Mutations in a minibinder designed against ribosomal protein uL29

Target, large ribosomal subunit protein uL29 from a Planctomycetota bacterium (possibly one domain of it): MKELRSMSDKVLNEELKKLREQHFDLRSQTVTEKVTDTSQFSKLRKDIARAQTELSARRIKTAKAGK

Starting binder, 85 residues: PSLRELVRAYMEAYEEGPEARRRVARRIARFFRRHGVDMSEEEVGEAMGVLYRDIRRFAEESGLSEEEMEEMMVTAVEGLMEELQ

A model of the two together, with the target as the first chain:
Amino acid sequence: MKELRSMSDKVLNEELKKLREQHFDLRSQTVTEKVTDTSQFSKLRKDIARAQTELSARRIKTAKAGK
Amino acid sequence: PSLRELVRAYMEAYEEGPEARRRVARRIARFFRRHGVDMSEEEVGEAMGVLYRDIRRFAEESGLSEEEMEEMMVTAVEGLMEELQ
């Protein structure tokens, strides 16, 4: 997993978009019964959650810095 | 209460309305403070609201169960605490 904290906001948002697309593609494979290991869904969900955490943390840190 | 219980309470409170959200955000802020994370009730409400709306949207688009959505929320909030301590 790339170190999310080192990414610019632009790069982080692009990574989040990529992860969401990967999850959607994997789900399409599940509908066609091509997916044999569902742990990939759990991993993608966790990676998505961590990216969203980083965005939220930056918003909070920015608000605190202005004080 | 455990972090998972507080996260679940926030998700339920979000659907109830702003007064319920504020009450749970206060409880979460207290929990955060005990764990070394200095966030006001208002900051907690903003962070949790953003996380919940984004994760809920993803969950709806992806057909996730309530349990899967809750797990994503817990993961996100645990990460937030680690980042801000």

The site was a helical surface where target residues I48, A49, T53, A57 and I60 lay among many arginines and lysines. The starting binder covered it mainly with helices 3 and 4. Below, target residues are identified as such, and all others belong to the binder. Every structure and outcome here was computed, and none was measured.

Trial 1. A47Q/E83R was applied to the starting design, the first template (the best design so far). A47 in helix 3 lay against target I60. E83 in helix 4 touched target A57 and formed salt bridges with target R5 and K61, but sat near target E54. Predicted binding became much stronger, and the variant became the template. Q47 hydrogen-bonded to target S56 and R59, while R83 paired with target E54 despite the positive charges nearby. Either the added hydrogen bonds or the relief of repulsion between acids may have contributed.

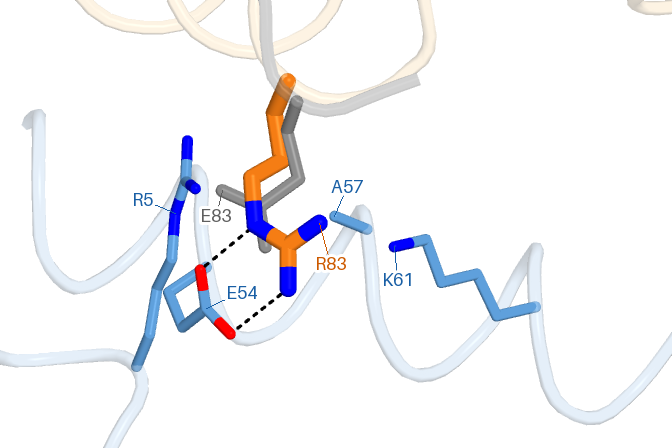
E83R, with the old side chain in gray, the new one in orange, and target R5, E54, A57 and K61 in blue. In every panel, a dashed line is a polar contact in that particular model; the text goes by what most predictions agree on, which may be fewer bonds.

Trial 2. Q47A/D54K/G79A removed those hydrogen bonds and replaced D54, which grazed target R20 and Q52, and G79, which grazed target T53. The variant came out ahead in the prediction and was carried forward. A79 rested on target T53, whereas A47 and K54 made only marginal contacts. The methyl group at 79 may have filled a small gap and stabilized helix 4, although its effect was not isolated.

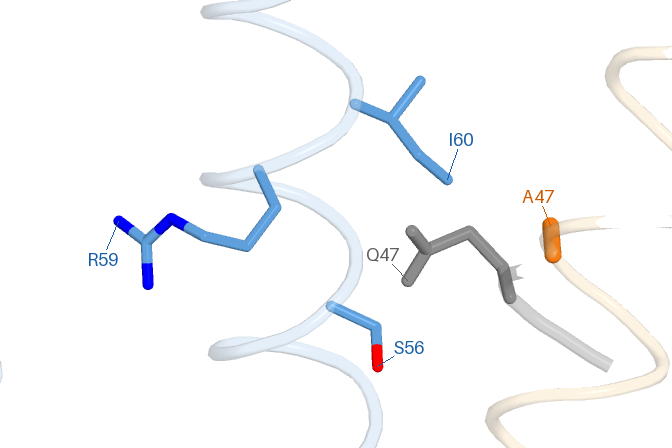
Q47A beside target S56, R59 and I60.

Trial 3. K54E/A76T/A79K changed K54, at the fringe of target Q52 and S56, and two alanines that met target T53, A76 by a backbone hydrogen bond and A79 by packing. The modelled interaction got much weaker, so the template stayed. The variant could not be placed reliably. Larger side chains may have crowded target T53.

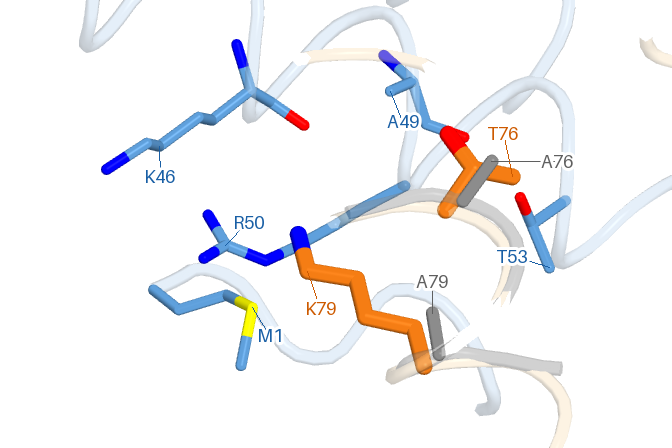
A76T/A79K overlaid on the earlier pose, with target K46, A49, R50 and T53.

Trial 4. E71N/L80W altered helix 4, where E71 formed a salt bridge with target R45 and L80 contacted target T53 and A57. This pair fell far behind in the prediction and was dropped. Its binding position was uncertain, but the lost charge and the bulk of tryptophan were both plausible causes.

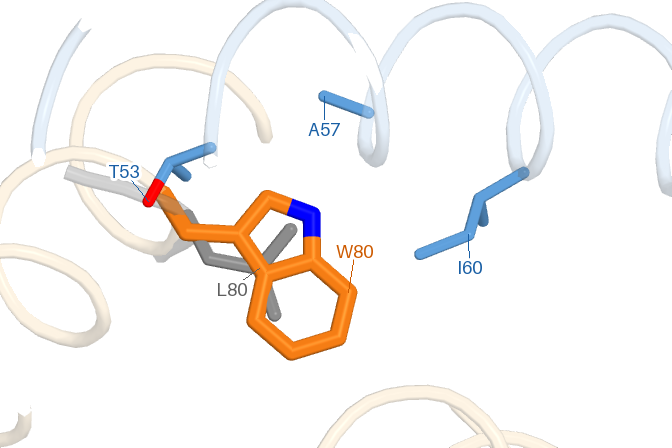
L80W superimposed on the earlier pose, near target T53, A57 and I60.

Trial 5. L51I/L64G replaced a helix 3 leucine touching target T53 and a loop leucine touching target R45. The variant was predicted to bind more tightly and became the template. Neither new residue kept a stable target contact, and A76 lost its hydrogen bond, but K54 settled against target Q52 and E68 gained a salt bridge with target R27. The benefit may have been indirect, through a small adjustment in how the helices sat.

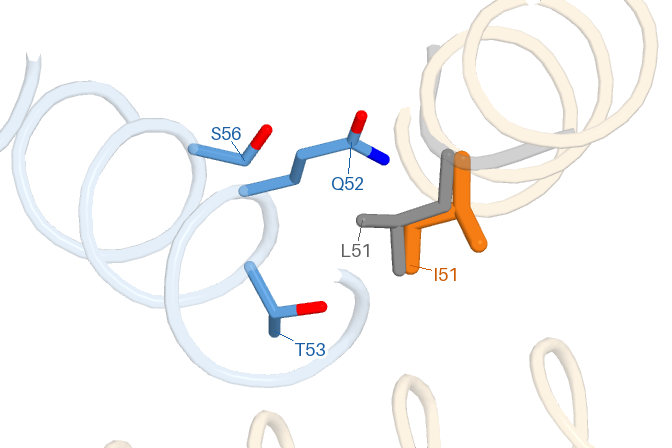
L51I with target Q52, T53 and S56.

Trial 6. I55H/E68N/E71K changed I55, which brushed target Q52, and two glutamates. E68 paired with target R27 and R45, and E71 engaged target S42, R45 and K46. Predicted binding was much weaker, and the mutations were discarded. H55 and N68 hydrogen-bonded to target Q52 and R45, respectively, while K71 found no lasting partner. Neutral hydrogen bonds probably could not replace salt bridges on this basic patch.

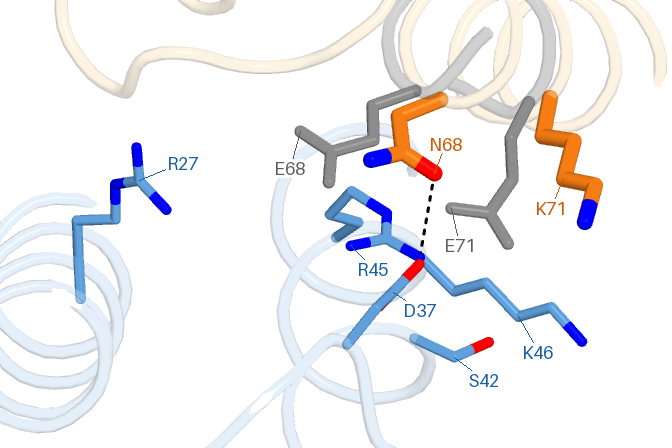
E68N/E71K with target R27, S42, R45 and K46.

Trial 7. K54R/A76L enlarged K54, which lay on target Q52 and hydrogen-bonded to target S56, and A76, which just reached target A49 and T53. The variant came out far behind in the prediction and was not kept. No dependable arrangement emerged, though leucine may have needed more room than position 76 offered.

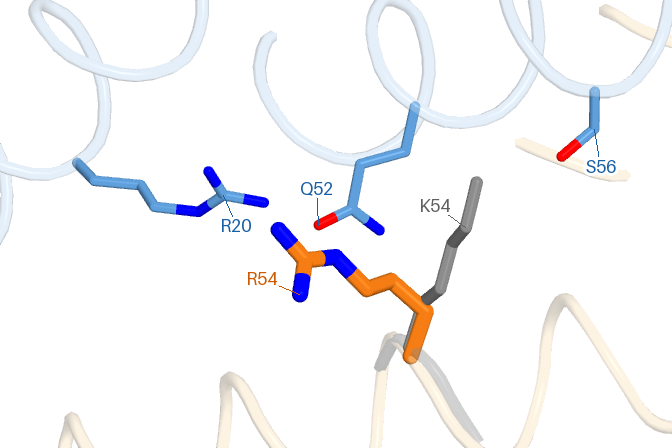
K54R placed on the earlier pose, with target R20, Q52 and S56.

Trial 8. F58Y/E71D added a hydroxyl to the ring lying against target R20, H23 and I48, and shortened the acid that engaged target S42, R45 and K46. The modelled interaction weakened greatly, leaving the template unchanged. Y58 retained the ring's contacts and hydrogen-bonded to target H23, but D71 scarcely reached target R45. This suggested that length mattered as well as charge at 71, although a cost from tyrosine could not be excluded.

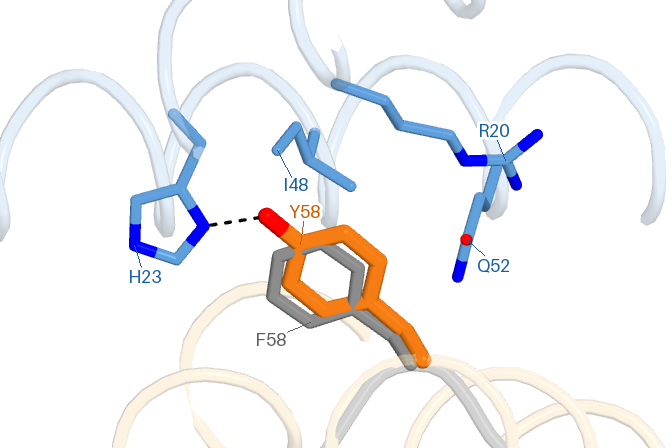
F58Y among target R20, H23, I48 and Q52.

Trial 9. T75M/A76G/R83A ran along helix 4. T75 contacted target K46, A49 and R50, A76 skimmed target A49 and T53, and R83 lay against target R5 and A57 while pairing with target E54. The set was expected to hurt binding severely and was rejected. Without a trustworthy model of the complex, lost packing, the missing salt bridge and a helix loosened by glycine all remained possible reasons.

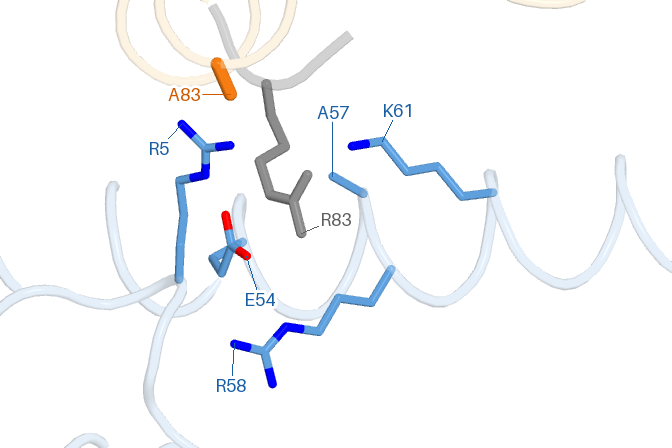
R83A with target R5, E54, A57, R58 and K61.

Trial 10. F58Q/A76G took away the ring that met target R20, H23 and I48 and the methyl near target A49 and T53. The variant was predicted to bind far more weakly and was set aside. Q58 hydrogen-bonded to target H23 but packed only against target I48, and the G76 backbone bonded to target T53. These polar contacts apparently did not offset the loss of aromatic surface or of helix stability.

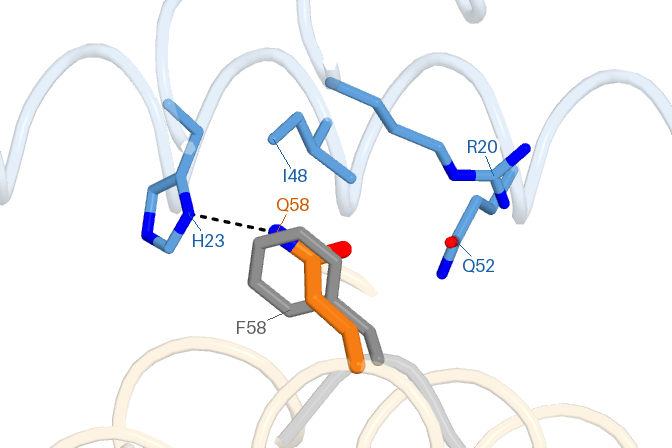
F58Q beside target R20, H23, I48 and Q52.

Trial 11. A47I/I55S changed helix 3 residues in light contact with target I60 and Q52, respectively. Predicted binding weakened sharply, and the template was retained. I47 packed against target I60, while S55 had no persistent target contact. Serine, which is small and favors helices less, may have left helix 3 poorly supported.

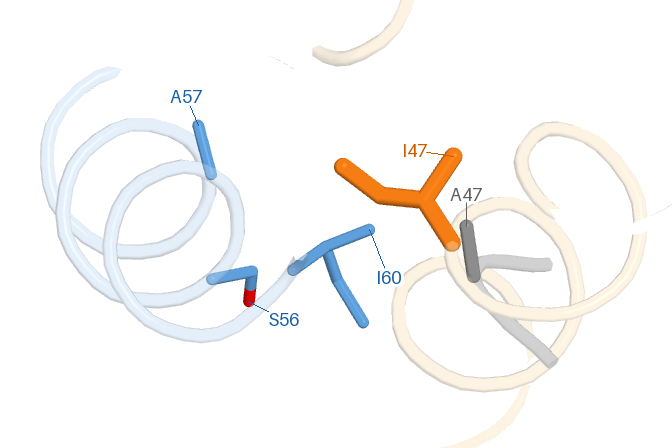
A47I with target S56, A57 and I60.

Trial 12. M39Q/I55R/L84P replaced M39 and I55, which grazed target I60 and Q52, respectively, and L84, which rested on target I60 and K61. The prediction put this variant far behind, and it was dropped. Q39 made no steady contact, R55 met target Q52, and P84 lay against target R5. E61 gained a salt bridge with target R20, but D38, E71 and L80 lost contacts. Proline may have distorted the end of helix 4.

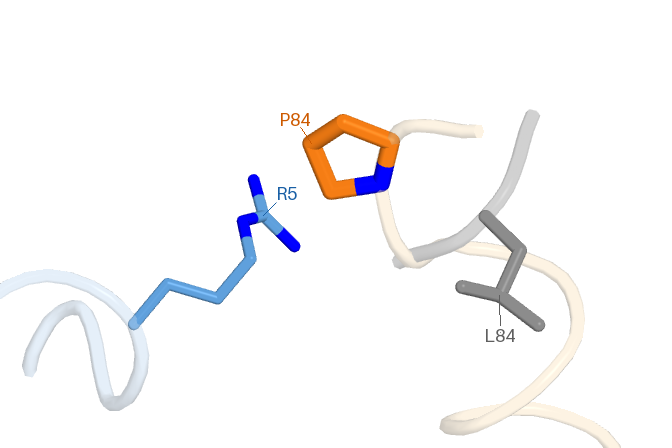
L84P near target R5, with the old binder overlaid on the new pose.

Trial 13. A47V/I55L/E82D involved A47 and I55, only lightly touching target I60 and Q52, and E82, which had no stable target partner. The modelled interaction became much weaker, so none was kept. V47 and L55 now packed against those same target residues, and A76 regained its hydrogen bond to target T53, while L84 left target I60. The contacts did not explain so large a loss.

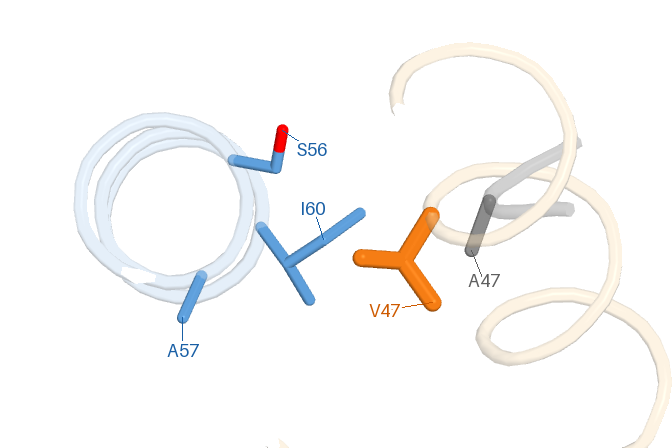
A47V alongside target S56, A57 and I60.

Trial 14. E68Q/A79Q neutralized the partner of target R27 and R45 and lengthened the residue resting on target T53. Together they were expected to hurt binding greatly and were discarded. The binder's placement was unresolved, but lost charge pairing or crowding at 79 would agree with trials 6 and 3.

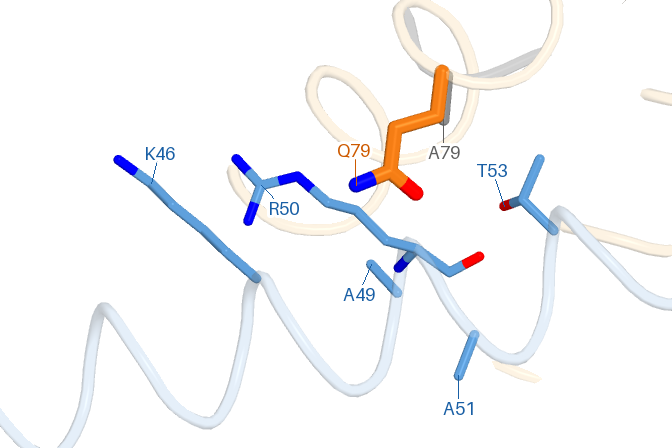
A79Q overlaid on the earlier pose, with target A49, R50 and T53.

Trial 15. M39Y/K54T changed a loop residue just touching target I60 and the lysine spanning target Q52 and S56. Predicted binding was far weaker, and the template stood. Y39 remained marginal, and T54 touched target Q52 without bonding to target S56. D38 also lost its bond to target K64, and L80 its packing on target T53 and A57, suggesting a wider shift of the binder.

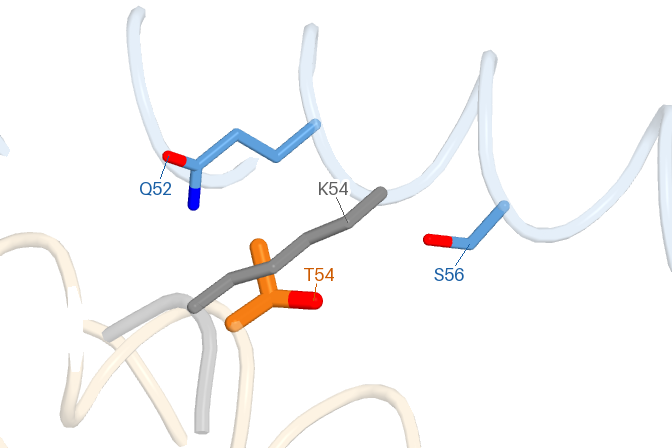
K54T with target Q52 and S56.

Trial 16. G64L/M72F restored leucine at a loop position with no steady target contact and replaced M72, which nestled against target R45, I48 and A49. The variant finished far behind in the prediction and was not adopted. No reliable complex was obtained. A rigid ring may have fitted less well than flexible methionine, or the loop may have needed glycine.

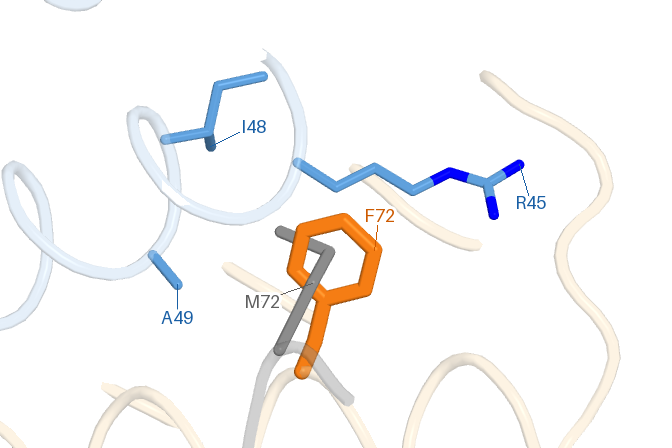
M72F beside target R45, I48 and A49.

Trial 17. M72A/R83A truncated the methionine on target R45, I48 and A49 and the arginine paired with target E54. This design was predicted to bind much more weakly and was rejected. It could not be positioned with confidence, perhaps because two widely separated anchors were removed together.

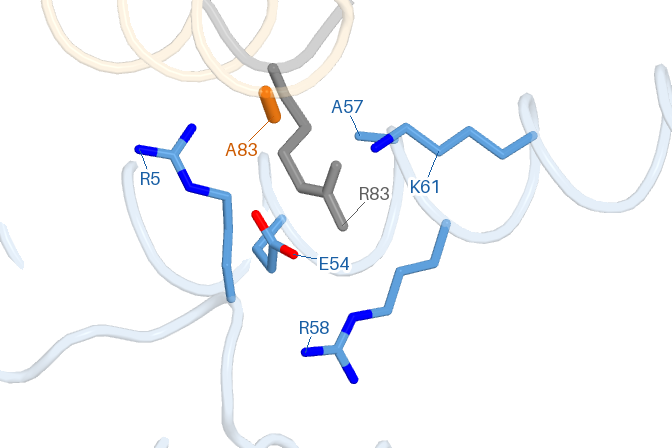
R83A among target R5, E54, A57, R58 and K61.

Trial 18. F58M/L80A replaced the ring on target R20, H23 and I48 and trimmed the leucine on target T53 and A57. The modelled interaction got far weaker, and the template was unchanged. The binding geometry was uncertain, but reduced nonpolar packing by either helix was a likely cause.

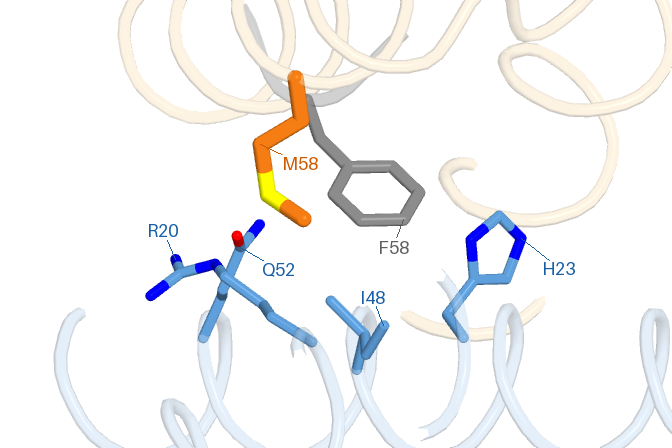
F58M superimposed on the earlier pose, with target R20, H23, I48 and Q52.

The best design came from trial 5. It carried L51I/D54K/L64G/G79A/E83R and was predicted to bind much more tightly than the start, with a confidently modelled interface.

Final binder: PSLRELVRAYMEAYEEGPEARRRVARRIARFFRRHGVDMSEEEVGEAMGVIYRKIRRFAEESGGSEEEMEEMMVTAVEALMERLQ

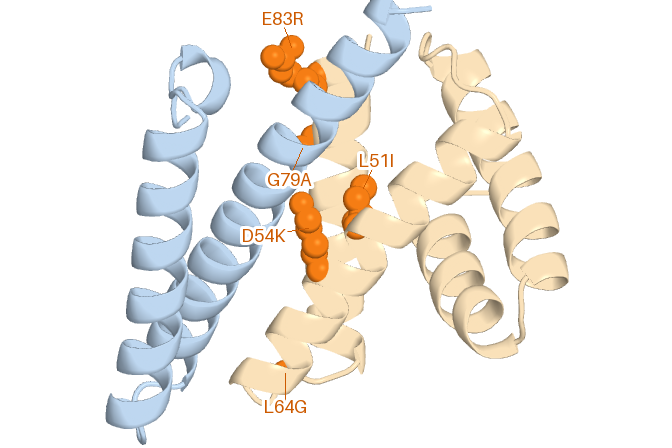
The final complex, with the target pale blue, the binder pale orange and side chains that differ from the start as orange spheres.

Because mutations always came in groups, preferences at single positions remain inferences. The predictions favored a closely fitted, mostly nonpolar center: phenylalanine at 58 against target R20, H23 and I48, methionine at 72 and threonine at 75 around target A49, and alanines at 76 and 79 with leucine at 80 near target T53. Around it they favored long charged side chains, with glutamates at 68 and 71 facing the patch of target R27 and R45, lysine at 54 reaching target S56, and arginine at 83 pairing with target E54. Isoleucines at 51 and 55, glycine at 64 and leucine at 84 completed the preferred design. The predictions disfavored combinations that enlarged or removed the small side chains facing target T53, neutralized or shortened those glutamates, or replaced I55, F58, M72 or L80, even where a new hydrogen bond appeared.